# Helical contacts on a DUF218 domain: a residue-by-residue account

## The W139 surface and its surroundings

W139 was the most distinctive residue of the target site: a large aromatic side chain, in a loop, open to contact from a binder. The target was a DUF218 domain-containing protein from Bacillota. Around W139 lay a largely apolar surface, formed by F115, L142, F146, V149, I152 and V153, with two lysines, K33 and K156, towards its edges. Structures and binding outcomes alike were computed, not measured, and any of them could be wrong.

Target sequence: MRKVPENLDYLIVLGAHVNGTRLSRALRFRVEKAEEYLRENPRTLAVLSGGRGVDEKISEAKAMADYLLAHGIERERLLLEERSVSTAENLRFSLELLPDRKQKIGIVTNNFHIFRSVAIGRKLGCEKIWGLAAPYPSWKLLWYSFREVLAIVKDKIVGNW

The binder was a minibinder of 84 residues that met the target through two helices. In the starting design, binder residues H50, S51, Q54 and Y55 on helix 2 lay against target W139, while M58, I61 and A62 covered target F146. On helix 1, binder L19, L20 and F23 filled the apolar middle of the site. Binder E15 and E29 formed salt bridges with target K156 and K33 respectively, and binder N30 hydrogen-bonded to the backbone of target Y136.

Starting binder sequence: SRLERLERRYQRFKEAEELLETFLAILRENMEMVAASRPRSRRARRRKRHSWRQYEKMRRIALRILRRVRRQLRRLEALMAAAA

Predicted structure:
Amino acid sequence: MRKVPENLDYLIVLGAHVNGTRLSRALRFRVEKAEEYLRENPRTLAVLSGGRGVDEKISEAKAMADYLLAHGIERERLLLEERSVSTAENLRFSLELLPDRKQKIGIVTNNFHIFRSVAIGRKLGCEKIWGLAAPYPSWKLLWYSFREVLAIVKDKIVGNW
Amino acid sequence: SRLERLERRYQRFKEAEELLETFLAILRENMEMVAASRPRSRRARRRKRHSWRQYEKMRRIALRILRRVRRQLRRLEALMAAAA
């Protein structure tokens, strides 16, 4: 497994559900993972990616930014991507905020499709891209993801693709 | 060719290996979080024990499957070497 390097140029923190203005546990864990990295790596910037869903009072990006600012992360290190409503849009729109595709990028999520997110970034021209997995908020959510993993593994072994 | 078929099968098993390893890394981080938690009620303690048991079950299953996948990868490596 590729180790995440120190001093990434950017994190791209993928949004998740916001209940009103409050971060879901899944999103809080992503933001906390990002916060840890940003404190340990002072030069790293963060793109906070996620628009406003139908049941949300603010964009997911805004909710993440509010959390990080309240916890002392400098505003100048935060870029908000508020247009996206899908993972593909998260990555495409976030990459538009970067100076070029040669940046060292870490994708922060606790969605099991973390490797798919990295693959999407590579298809969009990013050569230096890593996944930073945050914890899942409950065993049930991780179990559902595990069921998906098992189905995919079975299909690869049997050749039903 | 036979070699091309073996190589495609090998790649599928490598992808399965990577997926299981990724899952196990996520699971390990979740287990560490649960182990460090300090429940403050009887209900919270029961939830912690139940969560831990579920994570252990997932780990056992994932490791069993990963070992089988790795065995097949070694078998395929040998077959590809013989076919070269």

Each trial below was compared with the template, meaning the best design so far. The starting design was the first template.

## Helix 1, from the K156 end to the Y136 loop

Trial 1 was the replacement L19P. What it did to predicted binding, relative to the template, was essentially nothing, and the template stayed as it was. Binder L19 had packed against target F115, V149 and I152; P19 kept only F115, while neighboring binder L20 picked up V149. Proline is smaller than leucine but still apolar, which may be why the site accepted it.

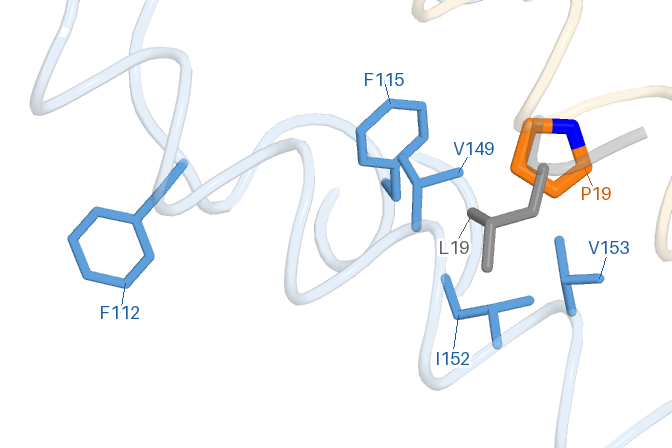
L19P in the binder, with the old side chain in gray, the new one in orange and target residues F112, F115, V149, I152 and V153 in blue. Each close-up shows one of several predicted models, with close polar atoms joined by dashes; the discussion ignores those that don't recur across predictions.

Trial 2 was E18A. Carrying it, the binder was predicted to attach with equal firmness, and the template was kept. Binder E18 had made only a faint contact with target M1, and A18 made no lasting one. Presumably there was little at this position to lose.

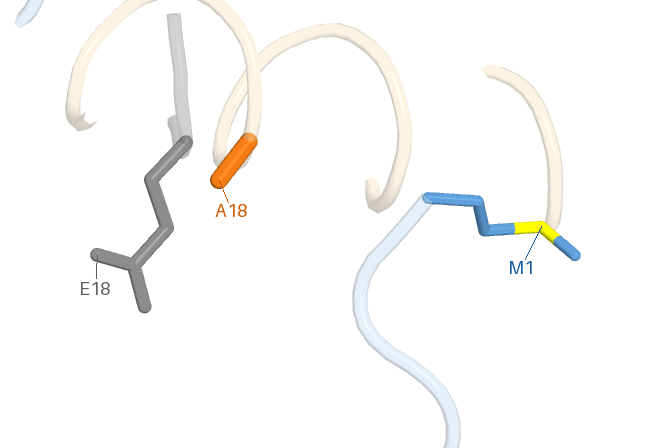
E18A in the binder, beside target M1.

Trial 3 was N30Y. Following it, the target was predicted to be bound less well than by the template, which was retained. Binder N30 had packed on target P135, Y136 and L142 and hydrogen-bonded to the backbone of Y136. Y30 kept all of this and added a hydrogen bond to N111 and packing on N111 and P137. Binder I26, however, exchanged Y136 for N111. The longer contact list did not explain the loss; the bulk of tyrosine may have disturbed the fit.

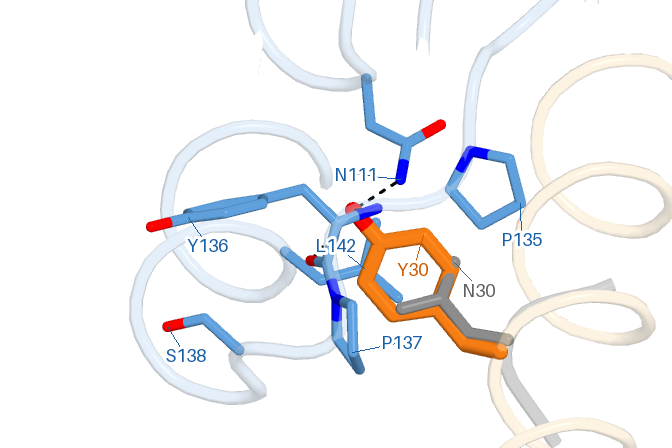
N30Y in the binder, beside target N111, P135, Y136, P137, S138 and L142.

Trial 4 was R12N. The variant was predicted to show binding on par with the template, which again stood. Binder R12 had hydrogen-bonded to the backbone of target K156 and packed on K156 and G159. N12 kept only the packing on K156, and binder R9 gained a contact with N160. Removing a positive charge from beside a lysine may have offset the lost hydrogen bond.

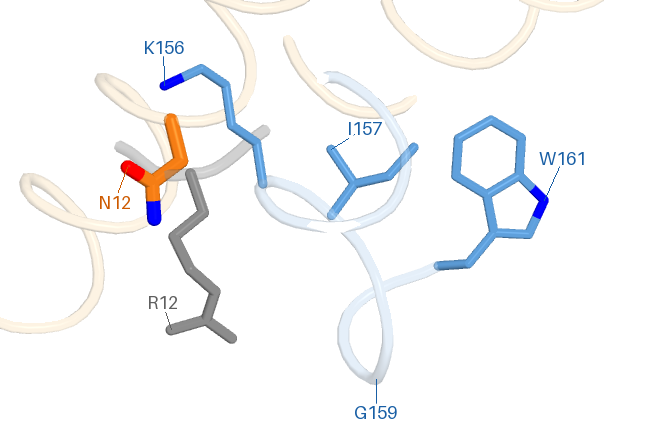
R12N in the binder, beside target K156, I157, G159 and W161.

Trial 5 joined N30Y to A62M, on helix 2. Verdict: a badly impaired binder, by prediction, and the template did not change. Y30 again hydrogen-bonded to target N111 and to the backbone of Y136, and M62 reached V149 and L150 as well as the F146 that A62 had touched. Binder F23 gained S145, but I26 again gave up Y136 for N111, and H50 lost W139. N30Y alone had cost less, so adding A62M appeared to deepen the loss, perhaps because methionine is much bulkier than alanine.

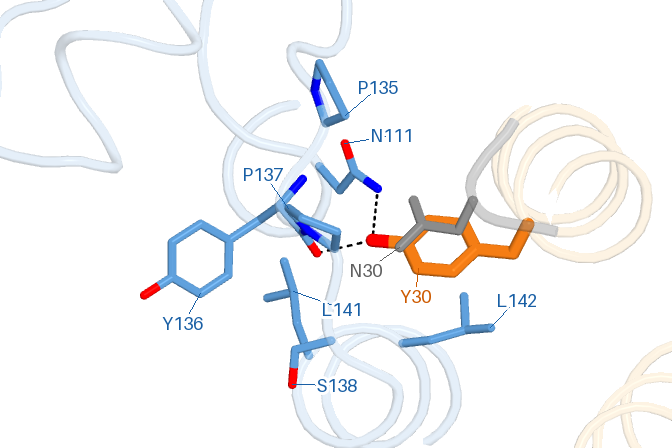
N30Y in the binder that also carried A62M, beside target N111, P135, Y136, P137, S138, L141 and L142.

## Both helices, around K156, W139 and F146

Trial 6 combined R12F with Y55R. What the pair did to predicted binding was to reduce it greatly, so the template was kept. Binder Y55 had hydrogen-bonded to the backbone of target W139 and packed on W139 and L142, while R12 had held the K156 end. The variant's placement on the target could not be predicted with confidence, so no new contacts can be described. R12N had been tolerated, but neither R12F nor Y55R was tried alone, and the blame cannot be divided.

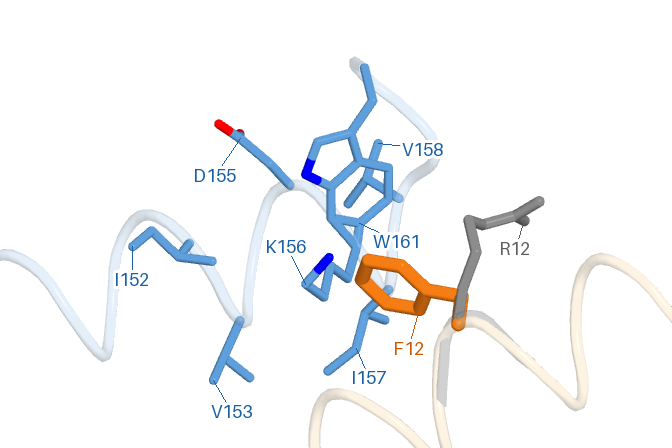
R12F in the binder, laid onto the earlier design's pose, beside target I152, V153, D155, K156, I157, V158 and W161.

Trial 7 combined E29F with N30K. Carrying both, the binder was predicted to attach far less firmly, and the template remained. Binder E29 had formed a salt bridge with target K33 and packed on P135; N30 had its contacts with P135, Y136 and L142. Again the model gave no reliable placement. Exchanging a negative charge for an apolar ring and adding a positive one near K33 may have been unfavorable, though the two effects were not separated.

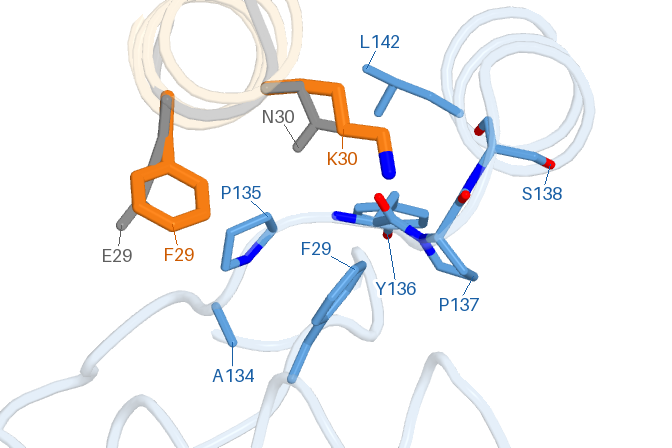
N30K and E29F in the binder, laid onto the earlier design's pose, beside target F29, A134, P135, Y136, P137, S138 and L142.

Trial 8 was M33W. Following it, the target was predicted to be bound as well as by the template, which was not replaced. Both M33 and W33 in the binder packed on target F29 and P135. Tryptophan is larger but also largely apolar, which probably suited the same neighbors.

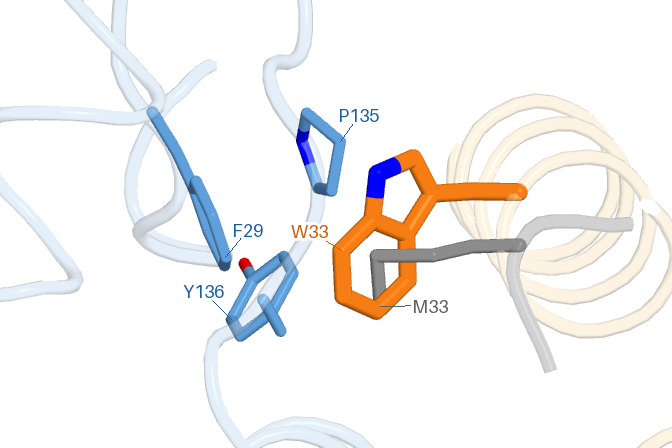
M33W in the binder, beside target F29, P135 and Y136.

Trial 9 joined N30D to I61V. The variant was predicted to bind on par with the template, which stayed in place. D30 kept the hydrogen bond to the backbone of target Y136 and added one to N111, but lost the packing on P135, Y136 and L142. V61 still packed on F146, as I61 had. Nearby, binder I26 moved from Y136 to N111, M33 gained P137, and Y55 gained a hydrogen bond to the backbone of S138. The retained polar contact may have helped position 30, although opposing effects of the two replacements cannot be excluded.

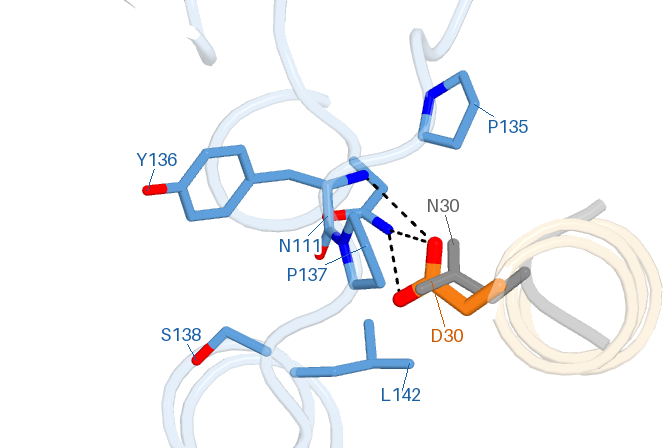
N30D in the binder, beside target N111, P135, Y136, P137, S138 and L142.

Trial 10 was I61F. Verdict: an equivalent binder, by prediction, with the template unchanged. F61 kept the packing of I61 on target F146 and added L150. One apolar side chain had replaced another, and the extra contact brought no visible gain.

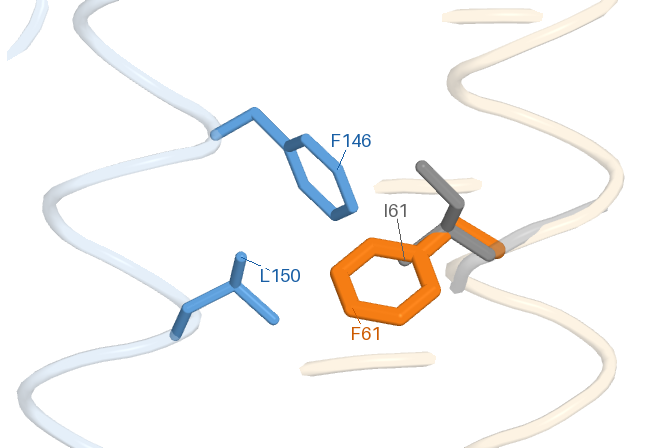
I61F in the binder, beside target F146 and L150.

## The apolar middle of helix 1

Trial 11 was I26E. What it did to predicted binding was to reduce it, and the template was retained. Binder I26 had packed on target A133 and Y136; E26 made only slight contact with I114 and A133. A charged side chain probably fitted poorly in such apolar surroundings.

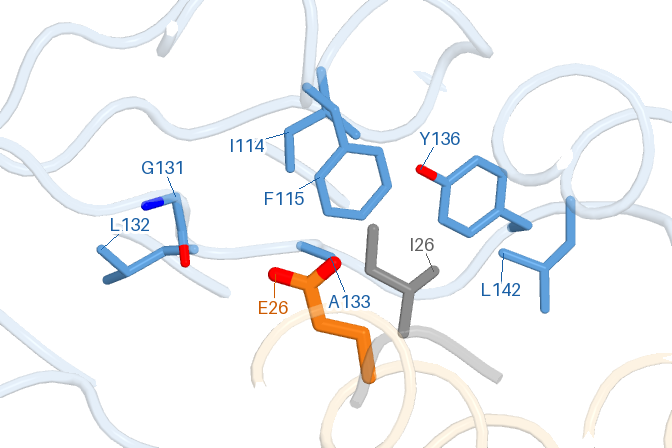
I26E in the binder, beside target I114, F115, G131, L132, A133, Y136 and L142.

Trial 12 was A16V. Carrying it, the binder was predicted to attach more firmly, and A16V was carried forward in a new template. Binder A16 had touched only target V153, whereas V16 packed on V153, K156 and I157. Binder R9 also gained packing on N160 and a hydrogen bond to its backbone, while R12 gained a hydrogen bond to N160 but lost its packing on K156. The larger apolar side chain probably covered more of the surface.

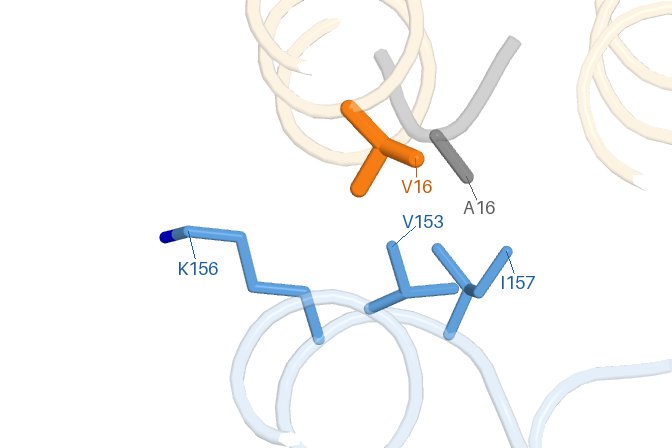
A16V in the binder, beside target V153, K156 and I157.

Trial 13 was L19D, made on the A16V template. Following it, the target was predicted to be bound far worse than by the template, which was kept. Binder L19 now packed on target F112, V149 and I152; D19 touched only F115. Contacts also went from binder R12 to N160, F23 to V149 and E29 to A134. Placing a negative charge among apolar side chains was the likely difficulty.

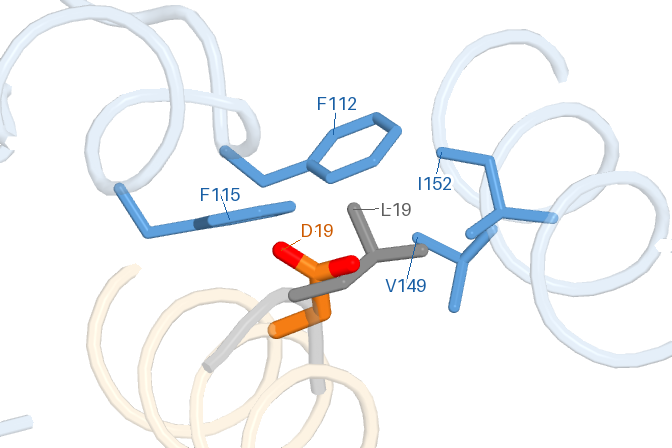
L19D in the binder, beside target F112, F115, V149 and I152.

Trial 14 combined L19P with T22S. The variant was predicted to show stronger binding than the template, and both replacements were carried forward alongside A16V. P19 packed on target F112, F115 and I152. S22 kept the contact of T22 with F112 but lost I114. Binder L20 gained V149 and I65 gained V153, while R12 lost its hydrogen bond to the backbone of K156. L19P alone had been neutral on the starting design, but T22S was never tried alone, so the gain belongs to the pair in this template.

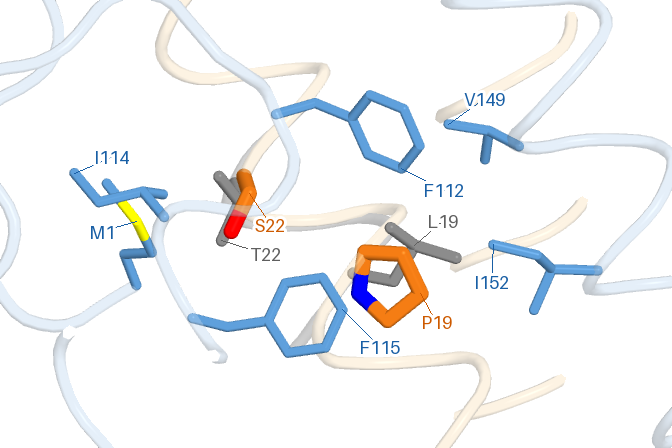
L19P and T22S in the binder, beside target M1, F112, I114, F115, V149 and I152.

## Charges and edges: K33, I157, K156 and F29

Trial 15 was E29D. Verdict: a severely impaired binder, by prediction, and the template stood. Binder E29 had formed a salt bridge with target K33 and packed on A133, A134 and P135; D29 held no lasting contact. Aspartate has the same charge on a shorter side chain, so reach was probably what was lost. Around it, binder E18 and P19 lost F115 and P19 also lost F112, although S22 and I26 gained F115 and N30 gained a hydrogen bond to N111.

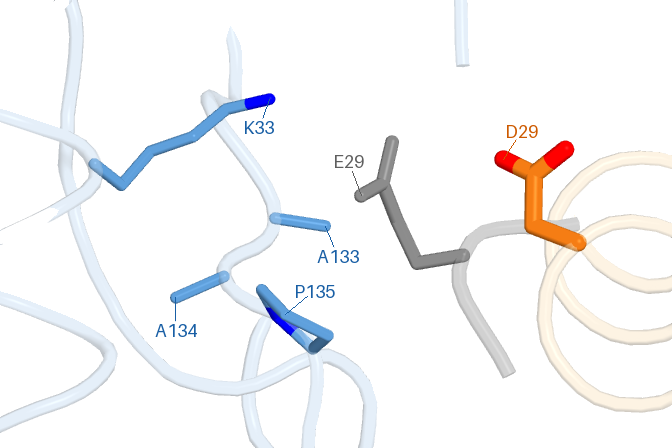
E29D in the binder, beside target K33, A133, A134 and P135.

Trial 16 combined F13G with V69Y. What the pair did to predicted binding was to reduce it greatly, and the template was kept. Binder F13 had packed on target I157; G13 had no side chain to do so and only grazed W161. Y69 packed on V153, I157 and W161, where V69 had barely met I157. Binder V16 lost I157, P19 lost I152 and I65 lost V153. The missing phenylalanine may have mattered, but the two replacements were not separated.

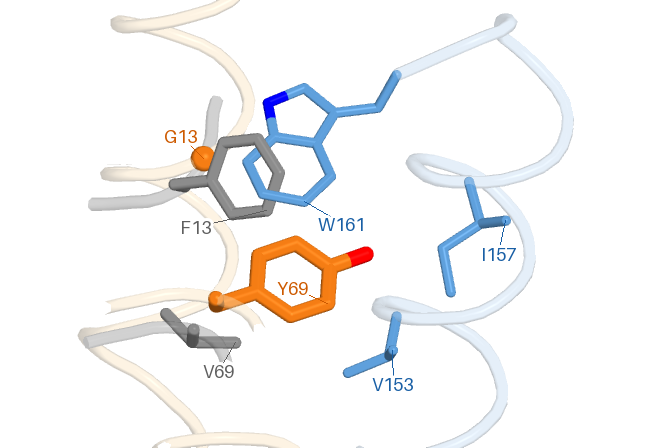
V69Y and F13G in the binder, beside target V153, I157 and W161.

Trial 17 combined E15Q with M33F. Carrying both, the binder was predicted to attach far less firmly, and the template did not change. Q15 replaced the salt bridge of E15 with target K156 by a hydrogen bond. F33 kept F29 but exchanged P135 for P137. Binder E18 and P19 lost F115, and P19 lost F112, while S22 gained M1 and F115 and I26 gained M1. Loss of the negative charge beside K156 may have contributed, but neither replacement was isolated.

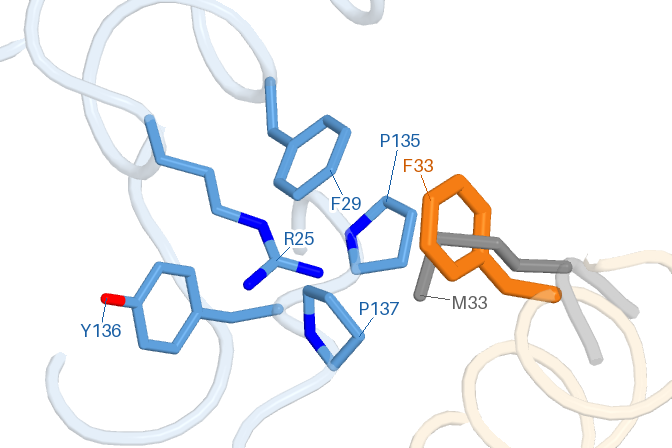
M33F in the binder, beside target R25, F29, P135, Y136 and P137.

Trial 18 combined E21D with M33D. Following it, the target was predicted to be bound far worse than by the template, which remained in place. Binder E21 had only brushed M1, and D21 made no lasting contact. M33 had packed on F29 and P135; D33 instead formed a salt bridge with target R22, hydrogen bonds to N19 and the backbone of R25, and packing on S24. Binder E18 and P19 again lost F115, and P19 lost F112. Exchanging an apolar side chain for a charged one probably drew this end towards polar partners, though E21D was not tested separately.

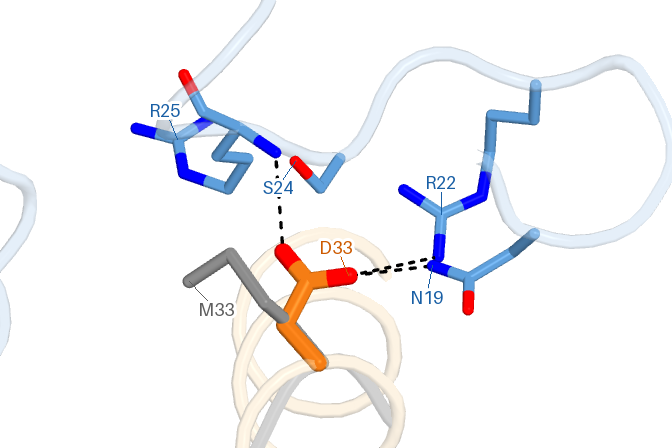
M33D in the binder, with the old binder laid onto the new pose, beside target N19, R22, S24 and R25.

## The complete interface and what the target wants

The best design overall was the one from trial 14, carrying A16V, L19P and T22S. It was predicted to bind far better than the starting design.

Final binder sequence: SRLERLERRYQRFKEVEEPLESFLAILRENMEMVAASRPRSRRARRRKRHSWRQYEKMRRIALRILRRVRRQLRRLEALMAAAA

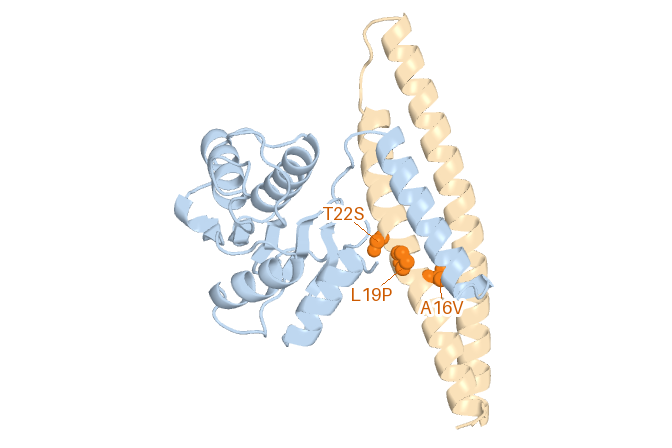
The whole final complex, with the target in pale blue, the binder in pale orange and the side chains that differ from the starting design as orange spheres.

The predictions favored an apolar face on helix 1. Position 16 gained from valine over alanine, position 26 suited isoleucine better than glutamate, and position 19 accepted leucine or proline but not aspartate. Serine at position 22 was favored only together with P19. Position 33 tolerated methionine or tryptophan; phenylalanine and aspartate appeared only in losing pairs, so their own effects remain uncertain.

Charge was favored where it met a lysine. Glutamate at position 29, facing target K33, was the clearest case, since even aspartate was predicted to cost much. Glutamate at position 15, facing K156, is worth keeping, though its replacement was tested only in a pair. At position 30, asparagine was a sound choice and tyrosine a poor one, while aspartate was tolerated alongside I61V.

On helix 2, position 61 asked for an apolar side chain against F146, with isoleucine and phenylalanine equivalent. Keeping alanine at 62, tyrosine at 55 and, on helix 1, phenylalanine at 13 is prudent, but the evidence for each came from combined replacements. The predictions advised against charges in the apolar middle, a shortened side chain opposite K33, and the assumption that more contacts mean stronger binding.